# A helical minibinder on the E59–E72 helix of an ABM domain protein

## How the starting design sits

The target is an ABM domain-containing protein from Acidobacteriota; the sequence shown may be one domain of it. The binder is a 63-residue minibinder with three helices. Every structure and every effect on binding described here is computed, not measured: plausible, but unverified.

Target sequence: MFARHVAVKLRPGTLAEFTRVMDNEILPWLRKQKGFLDAITLAVPGGREIVSVSFWDQEESAQVYNSMGYPEVLEILKKILAGTPQVRTFDVVSSTLQKVDLPKTVSSTGRGHRHGDSTTAADRAHRV

Starting binder sequence: SKPESLRKSFIKILITLVEEGEKEKARKMFKLAKEQYPEFLKEENLSESTREDLRYLERKLSN

This is the structural model for those sequences.
């Protein structure tokens, strides 16, 4: 299992918009990427710093996402971000997260349900 | 559909992996990209240099 750690600063006053875009547009689409397991997004209390960590079944899945999917995520977020995100990658060496277990993770994709539903191209069309 | 610049960069990454002896990783990534982005390989949307790179990659991954 593999992790992508993304650190970035938001433009002033944009945390609520960032959270809404993440929950309603980005995360629903991200759940559909091959090898995606789960994600968590953290904010410094009272600050503008964000850390988002995504978990993948294997490095190759995360690398395909990095090359082919992640640039589109940045395009969606460009008006909210106050700089270029710093991306780091890690092996997952220990975890208590249900969806981020060591090898032989069973079909946990069914547990990936999150509200902010209707994750499809229809949601992207509504943004236009 | 993905911009040609993303597809070109991805193809070059895989070629580099093959040339560095990481062919199995390149093959796995190529398969994942085809499954996730089915229009990835449509040559009608690629420049000639990118099509040449794609054909080279496919040849190397067939071995």
């Amino acid at each position: 299992m593999f992790a992508r750690h993304v650190a970035v600063k938001l433009r002033p006053g944009t945390l609520a918009e960032f959270t809404r875009v993440m929950d309603n547009e980005i995360l629903p689409w991200l759940r559909k990427q091959k090898g995606f397991l789960d994600a968590i997004t953290l904010a410094v209390p009272g600050g503008r710093e964000i850390v988002s960590v995504s978990f993948w079944d294997q490095e190759e899945s995360a690398q395909v996402y990095n090359s082919m999917g992640y640039p589109e995520v940045l395009e969606i977020l460009k008006k909210i971000l106050a700089g270029t995100p710093q991306v780091r990658t890690f092996d997952v060496v220990s975890s208590t997260l249900q969806k981020v277990d060591l090898p032989k993770t069973v079909s946990s994709t069914g547990r990936g349900h999150r509200h902010g539903d209707s994750t499809t191209a229809a949601d992207r069309a509504h943004r236009v | 559909s993905k911009p040609e610049s993303l597809r070109k960069s991805f193809i070059k990454i895989l070629i580099t992996l093959v040339e560095e002896g990481e062919k199995e990783k390149a093959r796995k990534m190529f398969k994942l990209a085809k499954e996730q982005y089915p229009e990835f390989l449509k040559e009608e949307n690629l420049s000639e240099s990118t099509r040449e790179d794609l054909r080279y990659l496919e040849r190397k991954l067939s071995n």

The starting design lies along a target helix running from E59 to E72, and reaches over to Q33 and K34 in a nearby loop. At one end, K2 in the binder's N-terminal loop pairs its charge with the target's E72 and hydrogen-bonds to the backbone of M68. Helix 1 adds L6 against P71, and F10 against V64, S67 and M68. Helix 2 carries K25 and K28, which face the acids E59 and E60, with M29 and L32 filling the greasier ground around V64. At the far end, Q36 holds the backbone of the target's K34, Y37 hydrogen-bonds to Q33, and F40 rests on M68. Helix 3 makes no steady contact. This design is the first parent sequence.

## The N-terminal loop, helix 1 and the M68–P71 corner

The mutant with K2E, F40Q and R55K is predicted to grip the target less tightly than the parent sequence, which stays in place. K2 loses its salt bridge to E72 and its hold on M68, and E2 finds no steady partner. Q40 still rests on M68, and residue 55 touches nothing before or after. The whole pose shifts, bringing Y37 onto V64 and L41 onto M68. A likely reason for the loss is charge: an acid at position 2 cannot pair with the acidic E72.

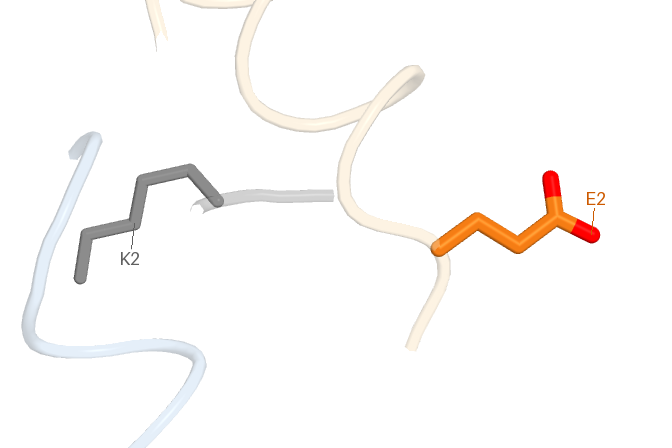
K2E, with the old side chain in gray and the new one in orange, the old binder laid onto the new pose; no target residue, which would be blue, is close enough to be drawn. In every panel, a dashed line is a polar contact in that particular model; a bond that most other predictions lack is treated as absent in the text.

The mutant bearing L6V, A33E and Q36H is expected to stick to the target far worse than the parent sequence, so the parent is kept. The model does not settle on a placement for it, and the new contacts cannot be read. What is at stake is L6 on P71, A33 grazing V64, and Q36 holding the backbone of the target's K34. Any of the three mutations could be to blame, and nothing here separates them.

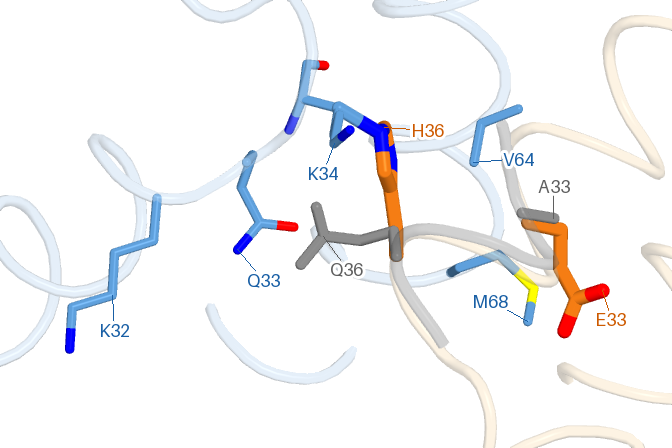
Q36H and A33E, shown with the target's K32, Q33, K34, V64 and M68.

The predicted consequence of L6Y, K28N and L32E together is severely weakened binding, and the parent sequence is unchanged. Again no trustworthy pose emerges. In the parent, L6 sits on P71, K28 pairs with E60 and hydrogen-bonds to Q58, and L32 lies against E60 and V64. One plausible contributor is L32E, which would bring a negative charge up to the acidic E60.

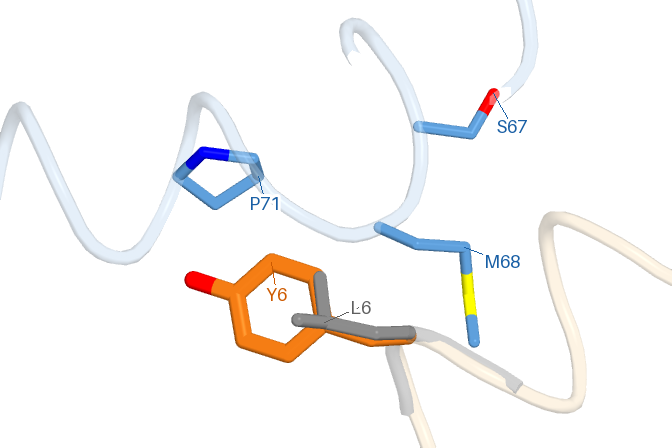
L6Y laid onto the earlier design's pose, near the target's S67, M68 and P71.

Relative to the parent sequence, L6I, L32I and F40Q together are modelled to make the interaction with the target stronger. All three are carried forward into a new parent. I6 now covers M68 as well as P71, and I32 spreads from E60 and V64 to K34 and S61. Q40 lets go of M68, and K2 no longer packs on E72. The salt bridge to E60 passes from K28 to K25. The broader nonpolar contact of the two isoleucines may explain the gain, though the three mutations are not tested apart.

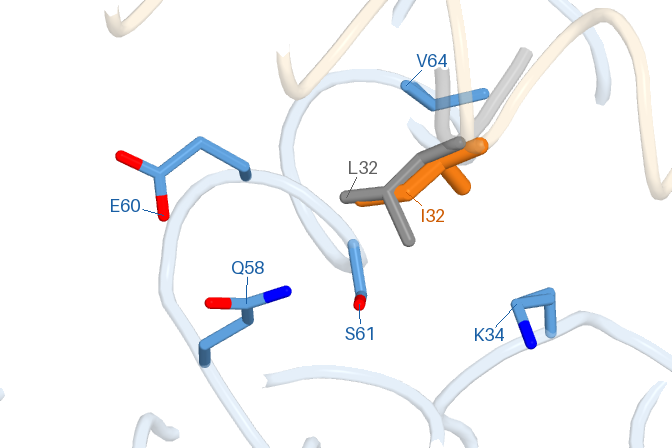
L32I, shown with the target's K34, Q58, E60, S61 and V64.

## Helix 2 across E59–E60 and K32–K34

For the variant K25G, A33S, E35D, the predicted affinity change is a loss, and the parent sequence stands. K25 had paired with both E59 and E60; G25 only grazes E60. S33 brushes V64 just as A33 did. D35 still lies against the target's K34 but gives up the salt bridge that E35 made there. The missing charge at position 25 is a reasonable suspect, since glycine has nothing to offer two acids.

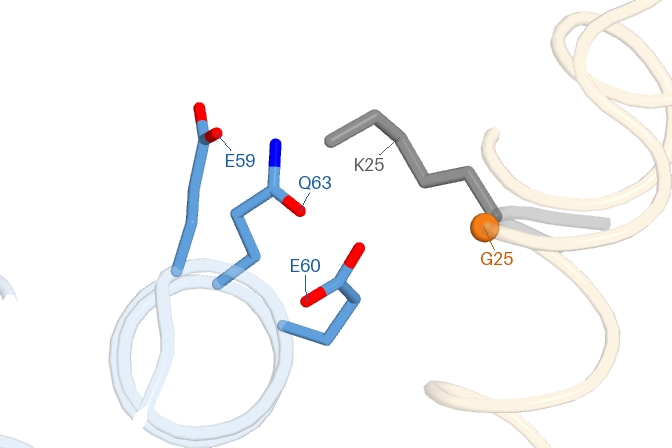
K25G, shown with the target's E59, E60 and Q63.

The mutant with I32S, A33F and Y37H is predicted to grip the target far less tightly than the parent sequence, which is retained. No reliable docking comes out of the model. The parent has I32 against K34, E60, S61 and V64, and Y37 hydrogen-bonded to Q33 while resting on M68. Serine is small and polar, so I32S probably gives up much of the nonpolar contact at the center of helix 2. The shares of A33F and Y37H remain unknown.

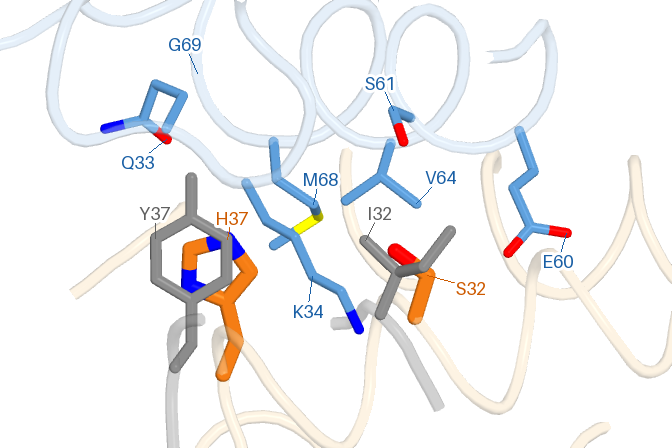
I32S and Y37H, shown with the target's Q33, K34, E60, S61, V64, M68 and G69.

The mutant bearing F10L, K28R and Q36N is expected to stick to the target worse than the parent sequence, and is not carried forward. N36 keeps every contact that Q36 had, and R28 even gains a salt bridge with E60. L10, however, keeps S67 and M68 but loses V64. Elsewhere K25 drops its bridge to E60 and I32 leaves K34, while Y37 and L41 pick up new contacts. Leucine is smaller than phenylalanine and not aromatic, which may be why V64 is left uncovered.

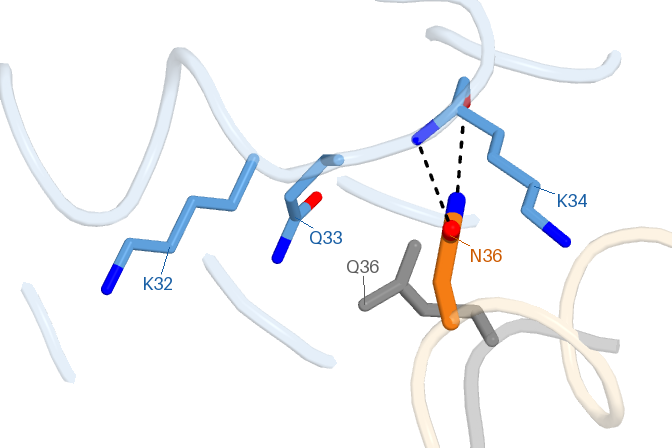
Q36N, shown with the target's K32, Q33 and K34.

The predicted consequence of I6V, I13F and Q36F is greatly weakened binding, so the parent sequence remains. V6 holds P71 but loses M68. F13 moves from grazing S67 to grazing Q63. F36 still lies on the target's K34, yet it no longer reaches Q33 or bonds to the K34 backbone. The salt bridges from K25 to E60 and from E35 to K34 also go, despite a new hydrogen bond from Q40 to the backbone of M68. Part of the loss may come from Q36F, because a phenylalanine side chain cannot make the hydrogen bond that glutamine made.

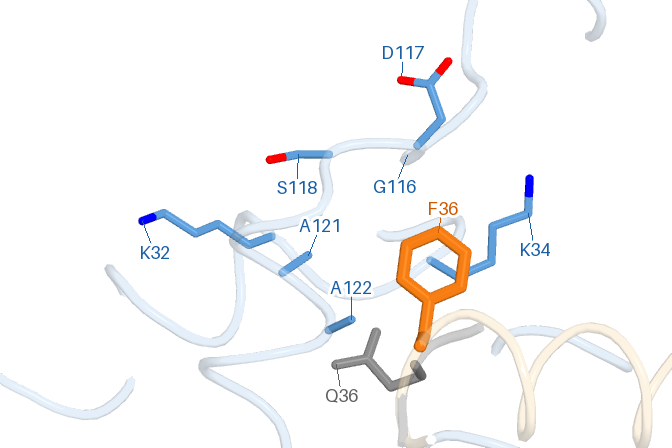
Q36F, with the old binder laid onto the new pose, near the target's K32 and K34 and its tail residues G116, D117, S118, A121 and A122.

Relative to the parent sequence, M29Y, Q36K and Q40D together are modelled to make the interaction with the target much weaker, and the parent is kept. The prediction gives no dependable pose to compare. M29 normally fills the space against E60, Q63 and V64, while Q40 has no steady contact to lose. Q36K would place a positive charge beside the target's own lysines, a likely source of repulsion, but the larger, more polar Y29 could matter as much.

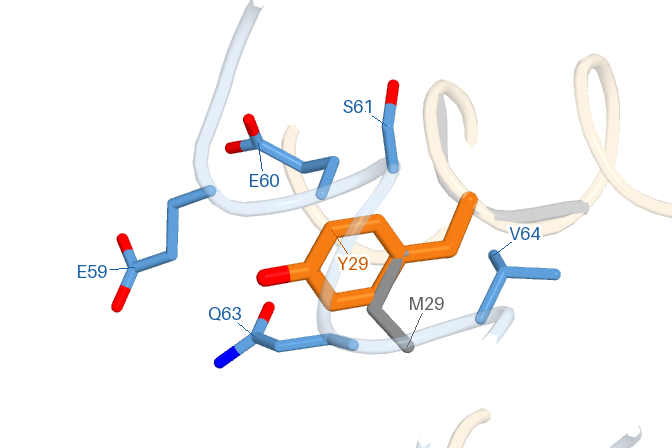
M29Y laid onto the earlier design's pose, near the target's E59, E60, S61, Q63 and V64.

## The inner turn of helix 1 and the outer rim

For the variant I13L, L54Y, S62N, the predicted affinity change is a gain, and all three mutations enter the new parent sequence. The contacts say little about why. L13 grazes S67 exactly as I13 did, and positions 54 and 62, both on helix 3, touch nothing before or after. K2 regains its packing on E72 while F10 loses S67. The improvement cannot be assigned to any one mutation.

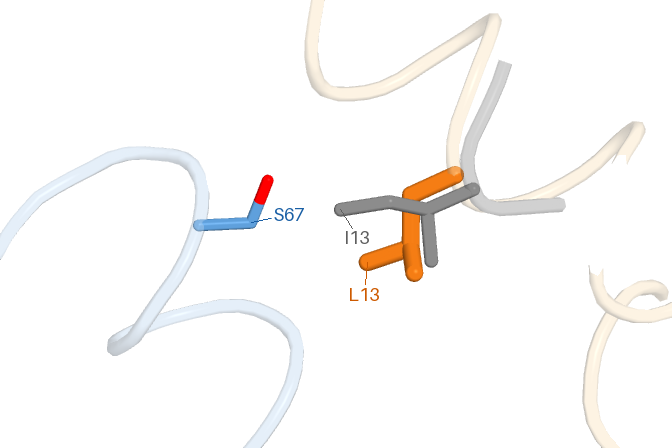
I13L, shown with the target's S67.

The mutant with K2R, P3A and L46M is predicted to grip the target about as tightly as the parent sequence, which is kept unchanged. R2 preserves the salt bridge to E72 and adds one to E75, but gives up M68. A3 loses a glancing contact with E72, and position 46 faces no target residue in either form. K25 loses its bridge to E60, while F10, Y37 and Q40 each gain a contact. The even result fits the positive charge at position 2 being preserved.

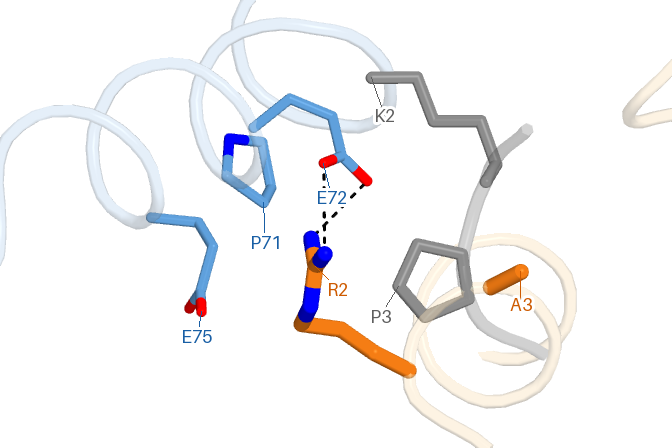
K2R and P3A, with the old binder laid onto the new pose, near the target's P71, E72 and E75.

The mutant bearing F10V, K28Q and E35I is expected to stick to the target far worse than the parent sequence, so nothing carries over. V10 touches S67 and M68 but not V64, much as L10 did. Q28 stays against E60 but loses the hydrogen bond to Q58, and I35 settles on the target's K34. K2 also comes away from M68, and K25 from E60. The small valine probably contributes by exposing V64, alongside the charges removed at 28 and 35.

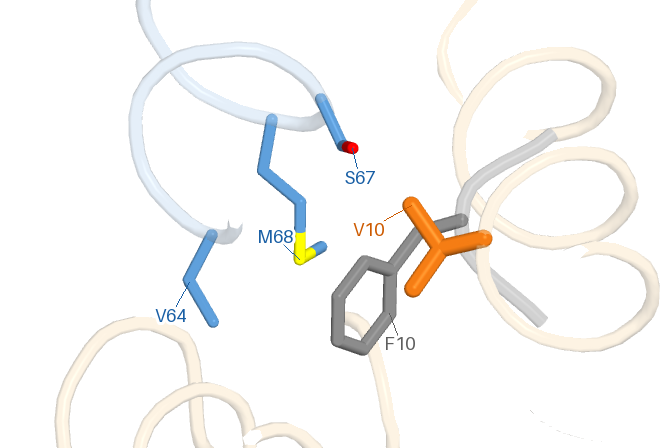
F10V, shown with the target's V64, S67 and M68.

The predicted consequence of K2M, I6K and R7W is sharply weakened binding, and the parent sequence stays. M2 only grazes M68 and E72, where K2 had a salt bridge and a hydrogen bond. K6 gains its own salt bridge to E72 and keeps M68, but loses P71. W7 adds packing on M68. At the other end, Q36 slips off K34 and Y37 loses its bond to Q33. The new bridge from K6 evidently does not compensate in the model, perhaps because a charged side chain suits the nonpolar P71 poorly.

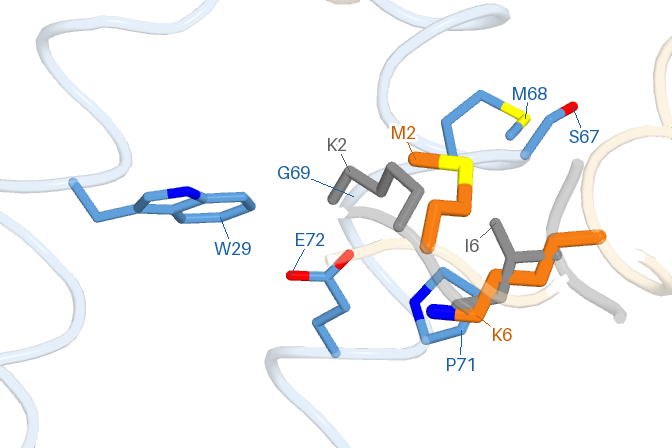
I6K and K2M, shown with the target's W29, S67, M68, G69, P71 and E72.

## Back along both ends of the interface

Relative to the parent sequence, F10I, K25T and E35S together are modelled to make the interaction with the target much weaker, and the parent holds. I10 repeats the pattern of the other aliphatic residues there, keeping M68 and gaining S67 while losing V64. T25 only brushes E60 and Q63, with both salt bridges gone. S35 grazes the target's K34 as E35 did. Uncharged threonine cannot answer E59 and E60, which likely accounts for some of the loss.

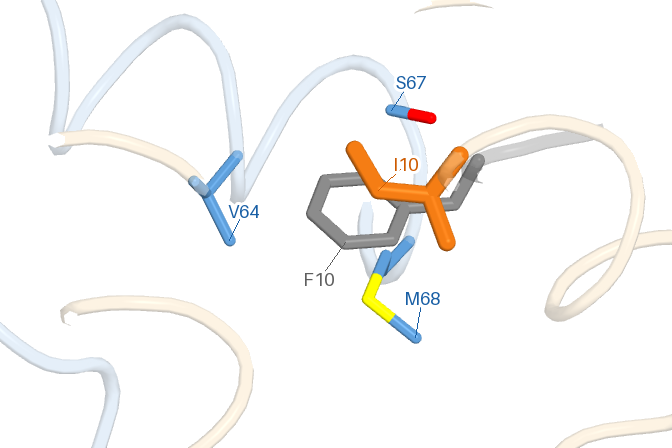
F10I, shown with the target's V64, S67 and M68.

For the variant K2R, E35Q, Q36R, the predicted affinity change is a loss, and the parent sequence is retained. R2 keeps its bridge to E72 and reaches E75, but lets go of M68. Q35 grazes K34 as before. R36 still packs on Q33, yet loses both K34 and the hydrogen bonds to the backbones of K32 and K34. Repulsion between R36 and those two target lysines is a sensible explanation.

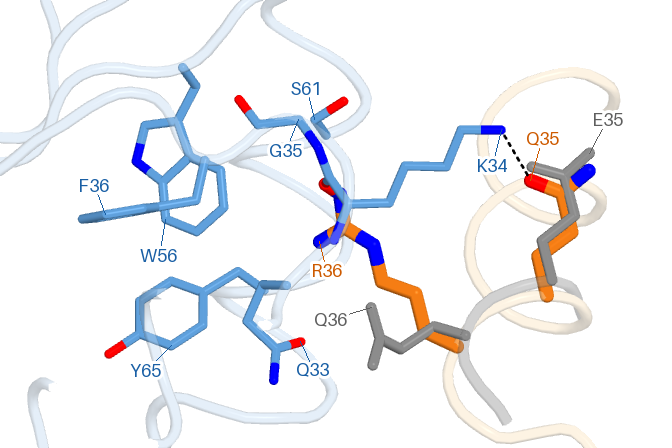
Q36R and E35Q, shown with the target's Q33, K34, G35, F36, W56, S61 and Y65.

The mutant with P3A, S9G and L46M is predicted to grip the target about as tightly as the parent sequence, and the parent is left as it is. A3 gives up its faint touch on E72, G9 newly grazes S67, and position 46 stays clear of the target. K2 leaves M68 and stops packing on E72, but gains a salt bridge with E75. F10 and Y37 gain S67 and V64 respectively. None of the three replaced side chains had a firm contact to lose, which fits the small effect.

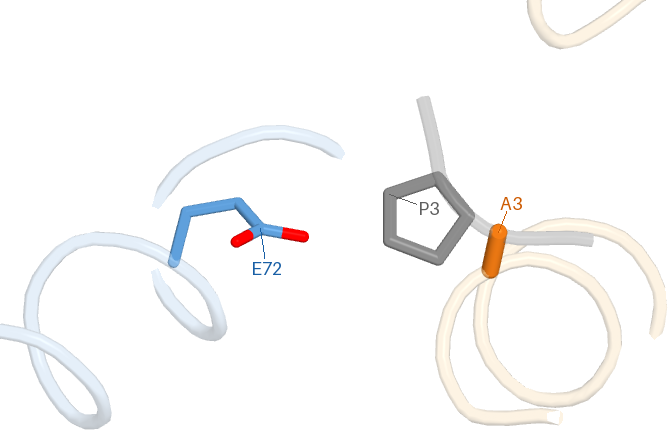
P3A, shown with the target's E72.

The mutant bearing K2E, R7L and L41K is expected to stick to the target far worse than the parent sequence, which remains. E2 abandons E72 and M68 and ends up near E75, acid facing acid. L7 grazes M68 just as R7 did. K41 loses the packing on M68 that L41 supplied, and K25 drops its bridge to E60. Charge repulsion at position 2 is the clearest candidate, with the loss of nonpolar L41 possibly adding to it.

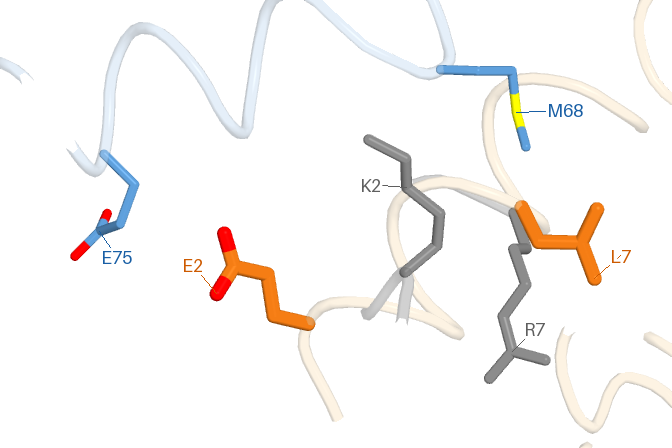
K2E and R7L, with the old binder laid onto the new pose, near the target's M68 and E75.

The predicted consequence of F10L, E35P and Q36A is heavily weakened binding, and the parent sequence is unchanged. L10 again trades V64 for S67. P35 has no steady contact, and A36 barely touches K34, having lost Q33 and both backbone hydrogen bonds. K2 also loses M68 and its packing on E72. Alanine has no polar side-chain group to replace glutamine's, so Q36A probably matters, but F10L and E35P may share the cost.

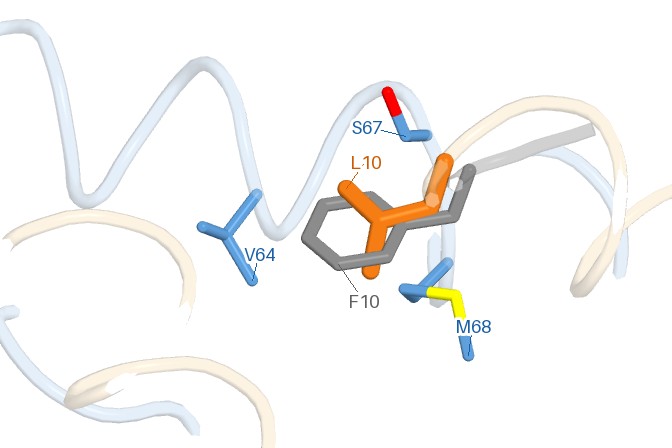
F10L, shown with the target's V64, S67 and M68.

## The design that stands at the end

The best design is the parent sequence from the I13L, L54Y, S62N mutant, which also carries L6I, L32I and F40Q. It is predicted to bind far better than the starting design, through a confidently modelled interface.

Final binder sequence: SKPESIRKSFIKLLITLVEEGEKEKARKMFKIAKEQYPEQLKEENLSESTREDYRYLERKLNN

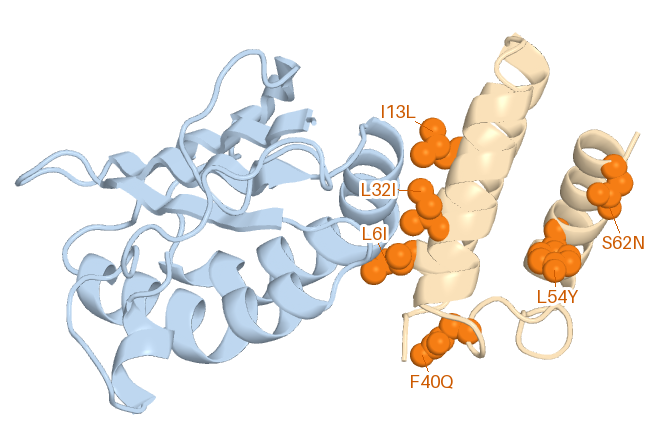
The whole final complex, with the target in pale blue, the binder in pale orange, and the side chains that differ from the start as orange spheres.

## What this target wants from a binder

The predictions favor a binder that answers the charges at both ends and fills the nonpolar middle. Position 2 wants a positive charge facing E72: both mutants with glutamate there and the one with methionine lose, while arginine appears once at parity and once in a loss. Position 25 wants lysine for E59 and E60; glycine and threonine both come with losses. Lysine also looks like the safest choice at 28, although arginine keeps the contact with E60.

In the middle, isoleucine is favored at 6 and 32, and phenylalanine at 10, where leucine, valine and isoleucine all lose V64. M29 and L41 are best left nonpolar, on the thinner evidence of one losing mutant each.

Near K32 and K34, glutamine at 36 is the residue to keep. Six replacements all accompany losses, including asparagine, which retains the contacts, so contacts alone do not settle the matter. Y37 is worth keeping for Q33 and M68, though only one replacement is tried.

The things to avoid are acids facing E72 or E60, extra positive charge beside K32 and K34, and polar or shortened side chains over V64. Positions 3 and 46 look tolerant. Because mutations always arrive in threes, each of these preferences is a strong hint rather than an isolated effect.